Side-chain substitutions in a minibinder against phosphatase NudJ

The target is phosphatase NudJ from Thiotrichaceae, with the sequence: MVWKPRVVVASVIEQAGRFLLVEEIINGVQVINQPAGHLEYGESLIEAVKRETLEETGYRFEPTALLGVLMLNSDDPERVYLRFTFTGQLLEKVANYQTDSDIIATHWLTPAEILAHPRLSPRSDLVFQAIHLYQSGQRLPLDSLVFTR

The starting minibinder has the sequence: GDAEVARLIAEALAELAEDLVDLAEAVKRDPNAVVPAYLRGAEAFSRLLRKIREAQGGRRATDEQRRRVKVAAREQLARVLGLYPLVERFRRS

Modelled complex:
Amino acid sequence: MVWKPRVVVASVIEQAGRFLLVEEIINGVQVINQPAGHLEYGESLIEAVKRETLEETGYRFEPTALLGVLMLNSDDPERVYLRFTFTGQLLEKVANYQTDSDIIATHWLTPAEILAHPRLSPRSDLVFQAIHLYQSGQRLPLDSLVFTR
Amino acid sequence: GDAEVARLIAEALAELAEDLVDLAEAVKRDPNAVVPAYLRGAEAFSRLLRKIREAQGGRRATDEQRRRVKVAAREQLARVLGLYPLVERFRRS
Repeated sequence: MVWKPRVVVASVIEQAGRFLLVEEIINGVQVINQPAGHLEYGESLIEAVKRETLEETGYRFEPTALLGVLMLNSDDPERVYLRFTFTGQLLEKVANYQTDSDIIATHWLTPAEILAHPRLSPRSDLVFQAIHLYQSGQRLPLDSLVFTR
Repeated sequence: GDAEVARLIAEALAELAEDLVDLAEAVKRDPNAVVPAYLRGAEAFSRLLRKIREAQGGRRATDEQRRRVKVAAREQLARVLGLYPLVERFRRS
């Protein structure tokens, strides 16, 4: 069997110095992360990040750039993530959309509030690494991502 | 054992506070500096996790152990970076 990392997508969305994060409970811990999830069979990375942002926040999302590809390594081969990280614009919130039941709430937080939050913890270092890329101004064109059906 | 792990955590937290003093001044001048300060701290705590694994005979830290170390590190970073007023504000709300 060929080993494969978990391929995921995430969206970094900023308004007025605050970043959109989603809250889950994982193994009894309240964590926050960018809207994110696994790439599914048959979809492009662009389709995946639009779908995950909608499912987790109820907002339609228009990606405008790739910030980077972030890799979270691990001593556990089942916990290695390859994360394609996008930024872009929120579009309309879909009326009466039922978000993923695993999502407890959404939050708009500054980086200082994320760091100092007494209840919520960043799910991984990727949360701040993605924000760092966003703040650096690095923007990679979406047409670098080619999907052939 | 447990006493060795507790000692390593205490040492790493003390070293982290010393390493980040200059970054605390940078955060006072520019709140965006909290992001690179966090990432520098995360590198230090990755080294701590490796030392704990070695002290436990090569056994991997459990997800719970890693989480507890990360929570303690984040609280120490918030203290060093002067973010206590934010923490207190959250507790009152």

All structures and outcomes described here are computed predictions, and none has been confirmed by experiment.

The first design carries L77Y in binder helix 3, where Leu77 rests against target Leu115. It is through this substitution that the binder is modified, and its predicted affinity rises. Tyr77 meets the same leucine, and its broader ring may cover that hydrophobic side chain more fully. The design becomes the parent sequence, the basis for further comparison.

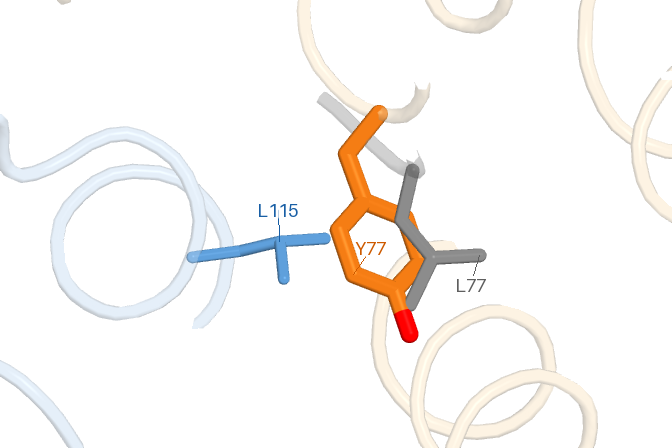
L77Y beside target Leu115, with the old side chain in gray, the new one in orange and target residues in blue. In every panel, a dashed line is a polar contact in that particular model; only those that persist from model to model count as bonds in the text.

Further along helix 3, L81M replaces a leucine that only grazes target Leu115. The model suggests that this leaves affinity far lower than before. Met81 finds no stable partner on the target, but so small a change in contacts does not explain so large a loss. Leu81 is retained.

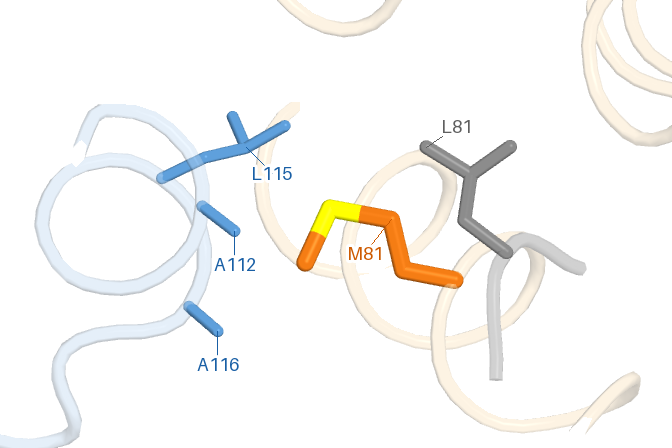
L81M with target Ala112, Leu115 and Ala116.

V71L enlarges a helix 3 valine that has no persistent contact with the target. The substitution renders the binder neither more nor less potent in predicted binding. Leu71 also stays clear of the target, which probably accounts for the tolerance, and the parent sequence stands.

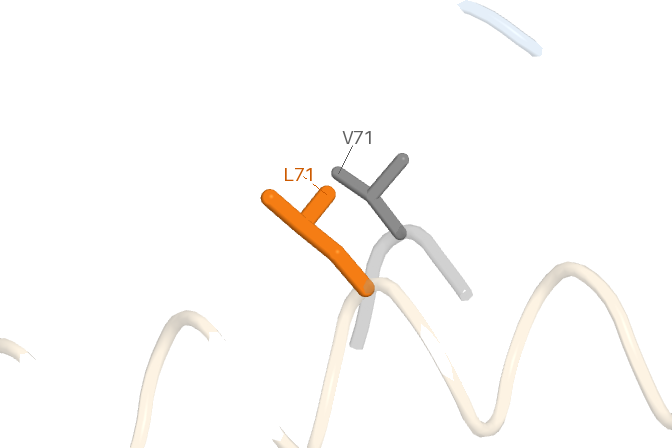
V71L, with no target residue near enough to be drawn.

In helix 2, F45R replaces a phenylalanine that does not steadily engage the target. When it is introduced into the parent sequence, modelled binding improves. Arg45 forms a salt bridge with target Asp125, and binder Arg60 gains a hydrogen bond to the backbone of target Asp75. The benefit could come from these contacts or simply from exchanging an aromatic ring for a polar group near an acidic residue. F45R is carried forward.

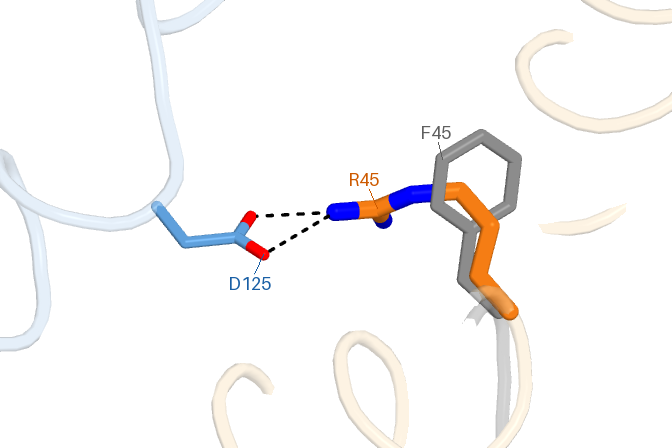
F45R with target Asp125.

L86V shortens a helix 4 leucine that lies against target Ala112, Glu113 and Ala116. Were the binder to take on this substitution, the expected result would be weaker binding. Val86 still meets Glu113 and Ala116 but loses Ala112, suggesting that it is too short to span this face of the target helix. Leu86 stays.

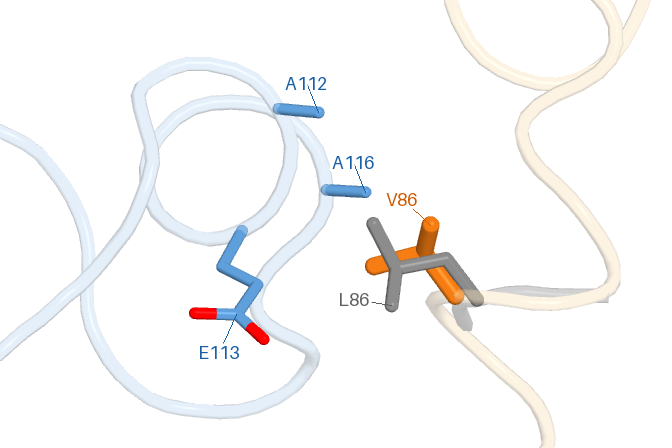
L86V with target Ala112, Glu113 and Ala116.

Binder Val35, in helix 2, nestles among target Pro111, Phe128 and His132. The binder is modified here through V35N, and its predicted affinity falls steeply. Asn35 trades those contacts for a hydrogen bond to target Gln135, while binder Leu39 loses its hold on target Phe128, Gln129 and His132. A polar amide appears poorly suited to this patch of rings, and the parent sequence is kept.

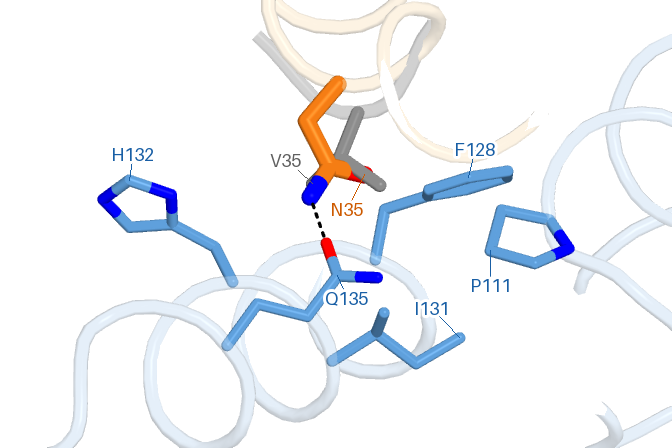
V35N with target Pro111, Phe128, Ile131, His132 and Gln135.

V35S puts a small hydroxyl-bearing residue in place of the same valine, beside target Pro111, Phe128 and His132. The model suggests that affinity ends up lower than in the parent sequence. Ser35 keeps His132 and hydrogen bonds to target Gln135, but gives up Pro111 and Phe128. The loss is milder than with asparagine, perhaps because binder Leu39 keeps its contacts. Val35 remains.

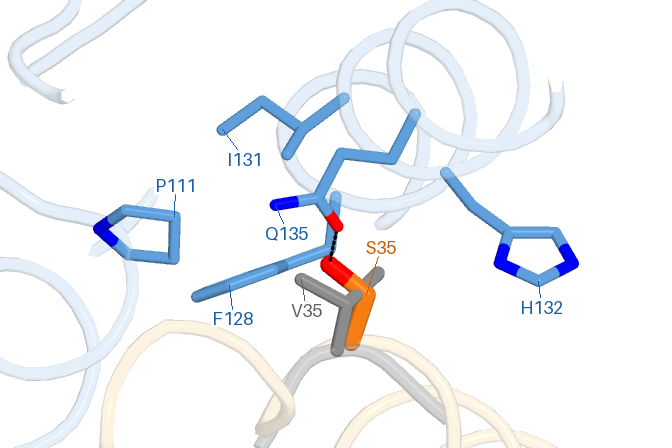
V35S with target Pro111, Phe128, Ile131, His132 and Gln135.

R60Y alters a binder loop, where Arg60 leans on target Asp75 and hydrogen bonds to its backbone. The substitution renders the binder about as potent as before in predicted binding. Tyr60 stays against Asp75 without the hydrogen bond, implying that neither that bond nor the positive charge contributes much. It is not adopted.

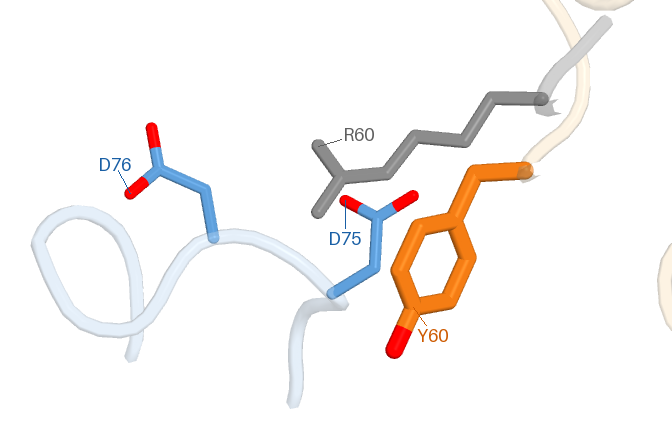
R60Y with target Asp75 and Asp76.

L81P returns to the helix 3 leucine that brushes target Leu115. When it enters the parent sequence, computed binding is greatly weakened. Pro81 makes no lasting target contact, and binder Leu83 and Arg91 part from target Ala116 and Pro118, respectively. Proline can distort a helix, but methionine also fares badly here, so the shape of leucine may be needed to support the binder's own fold. Leu81 is kept.

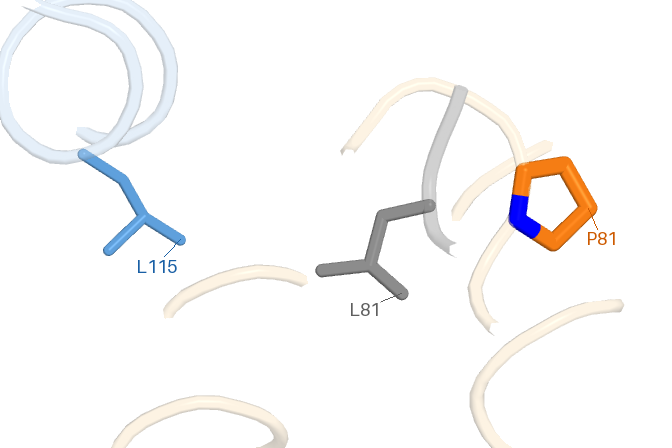
L81P with target Leu115.

L86F places an aromatic ring where the helix 4 leucine spans target Ala112, Glu113 and Ala116. Were the binder to adopt it, the predicted result would be a large loss of binding. Phe86 touches only Ala112, probably because its rigid ring cannot settle along the target helix as leucine does. The design is set aside.

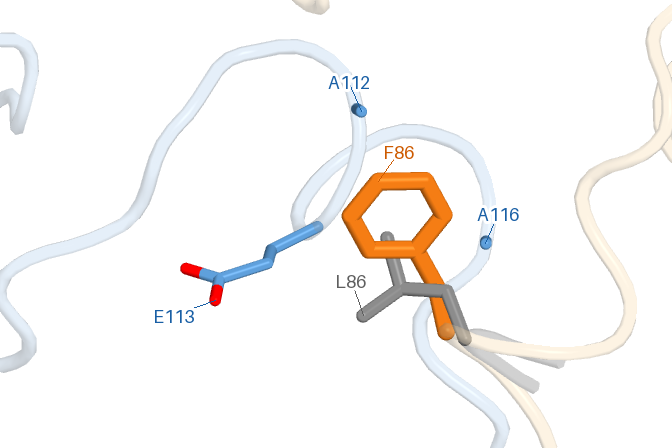
L86F with target Ala112, Glu113 and Ala116.

L86Y exchanges that leucine, with the same target partners, for tyrosine. With the binder so modified, its computed affinity falls. Tyr86 reaches target Ala112 and Ala116 but misses Glu113. Like valine and phenylalanine, it covers only part of the leucine's footprint, which suggests that fit matters more than bulk. The parent sequence is unchanged.

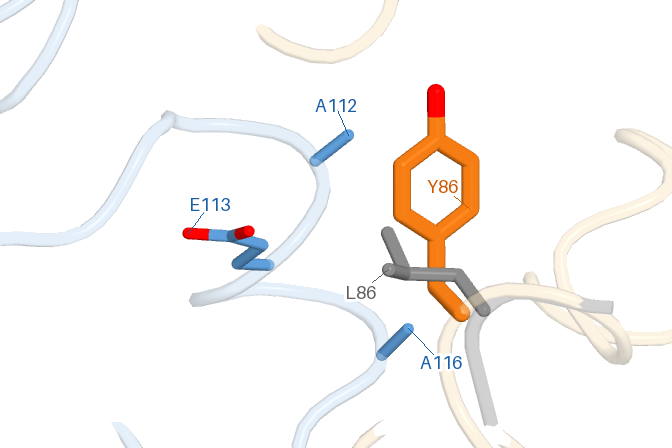
L86Y with target Ala112, Glu113 and Ala116.

Y38F removes the hydroxyl from a helix 2 tyrosine that contacts target Leu115, Asp125 and Phe128 and hydrogen bonds to Asp125. The model suggests that this leaves affinity lower than before. Phe38 remains against Asp125 and Phe128, without the hydrogen bond or the Leu115 contact. The hydroxyl plausibly both satisfies the aspartate and positions the ring, and Tyr38 is retained.

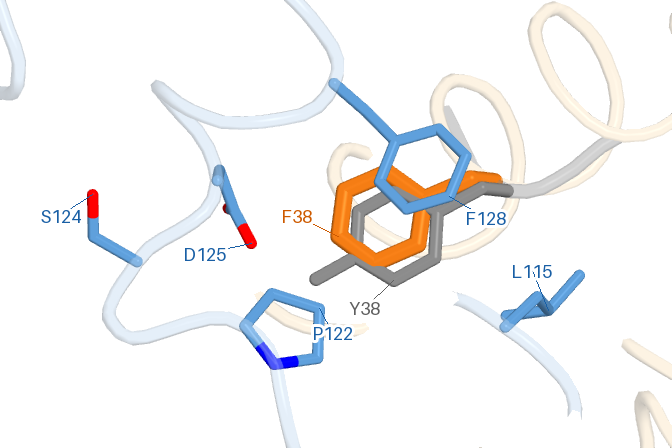
Y38F with target Leu115, Pro122, Ser124, Asp125 and Phe128.

A78W replaces a helix 3 alanine that has no consistent target contact in the parent sequence. The substitution renders the binder more potent in predicted binding. Trp78 hydrogen bonds to the backbone of target Leu115 and lies against target Ala116 and Pro118, although binder Leu83 loses Ala116. The indole seems to fill space beyond the reach of alanine, supplying both a nonpolar face and a hydrogen bond donor. A78W joins the parent sequence.

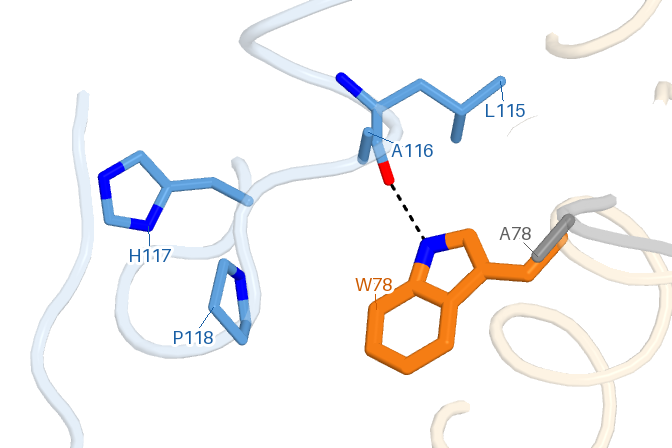
A78W with target Leu115, Ala116, His117 and Pro118.

In helix 2, A42T changes an alanine in marginal contact with target Asp125. Were the binder to take it on, essentially no change in binding would be expected. Thr42 sits more fully against Asp125 but gains no hydrogen bond, and the added contact apparently counts for little. Ala42 stays.

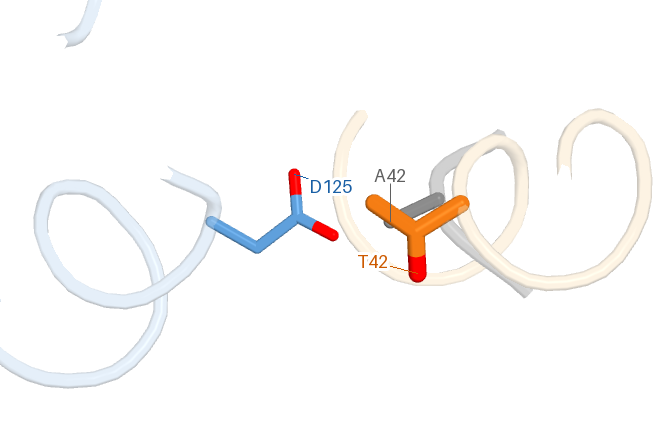
A42T with target Asp125.

R60P replaces the binder's loop arginine, which now both touches target Asp75 and forms a salt bridge with it. When it is introduced into the parent sequence, modelled binding is left essentially unchanged. Pro60 still adjoins Asp75 without the charge pairing. As with tyrosine, the position seems permissive, perhaps because water weakens polar interactions between these loops. The substitution is not carried forward.

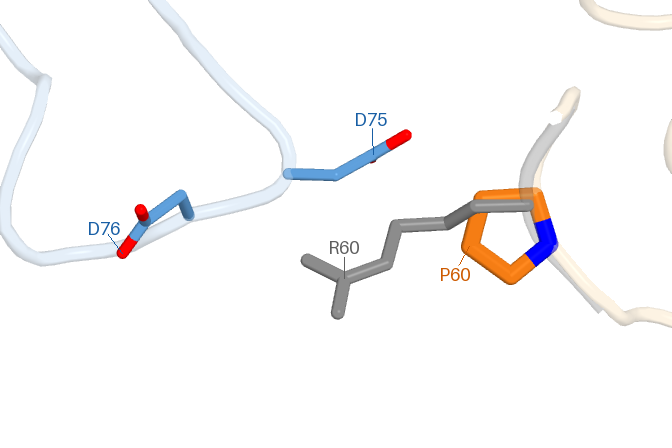
R60P with target Asp75 and Asp76.

Binder Arg45, in helix 2, pairs its charge with target Asp125. It is through R45N that this site is modified, and predicted affinity holds steady. Asn45 has no stable target contact, so the salt bridge appears dispensable, at least with Trp78 present. The earlier gain from F45R may therefore owe more to replacing phenylalanine with a polar residue. Arg45 is retained.

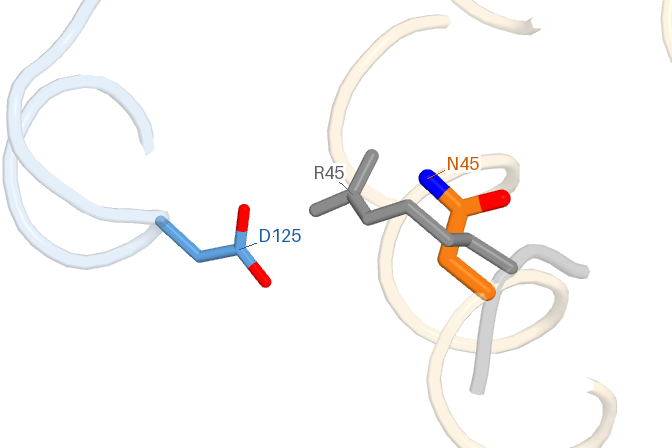
R45N with target Asp125.

The best design overall is L77Y+F45R+A78W, which has a confidently modelled interface and is predicted to bind far better than the start. Its sequence is: GDAEVARLIAEALAELAEDLVDLAEAVKRDPNAVVPAYLRGAEARSRLLRKIREAQGGRRATDEQRRRVKVAAREQYWRVLGLYPLVERFRRS

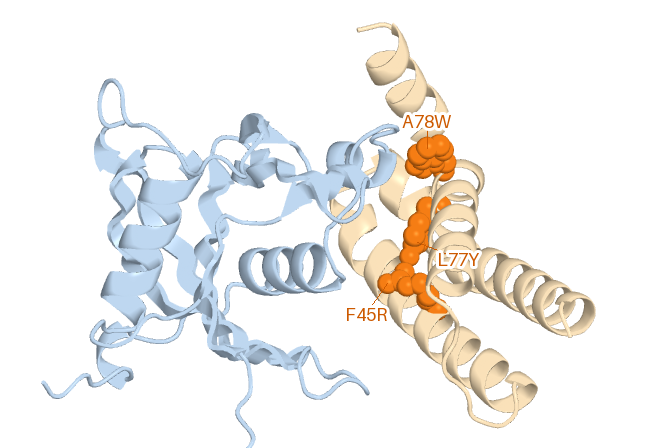
The whole final complex, with the target in pale blue, the binder in pale orange and the side chains of L77Y+F45R+A78W as orange spheres.

The predictions favor a binder that covers two neighboring, largely helical patches of NudJ. On the first, running from target Ala112 to Pro118, they favor large aromatic side chains from binder helix 3: Tyr77 against target Leu115, and Trp78 bonding to that residue's backbone while covering Ala116 and Pro118. Binder helix 4 completes the cover with Leu83, Leu86, Val87, Phe90 and Arg91. At position 86, leucine is preferred to the shorter and the aromatic residues tried.

On the second patch, around target Pro111, Phe128 and His132, the predictions favor nonpolar packing by binder Val35, flanked by Val34 and Leu39, with Tyr38 offering its hydroxyl to target Asp125. Binder position 45 accepts either arginine or asparagine, and positions 42, 60 and 71 are indifferent to the substitutions tried. The changes to avoid are polar residues at binder position 35, even when they add a hydrogen bond, removal of the Tyr38 hydroxyl, and replacement of Leu86 or Leu81, the latter being sensitive despite hardly meeting the target.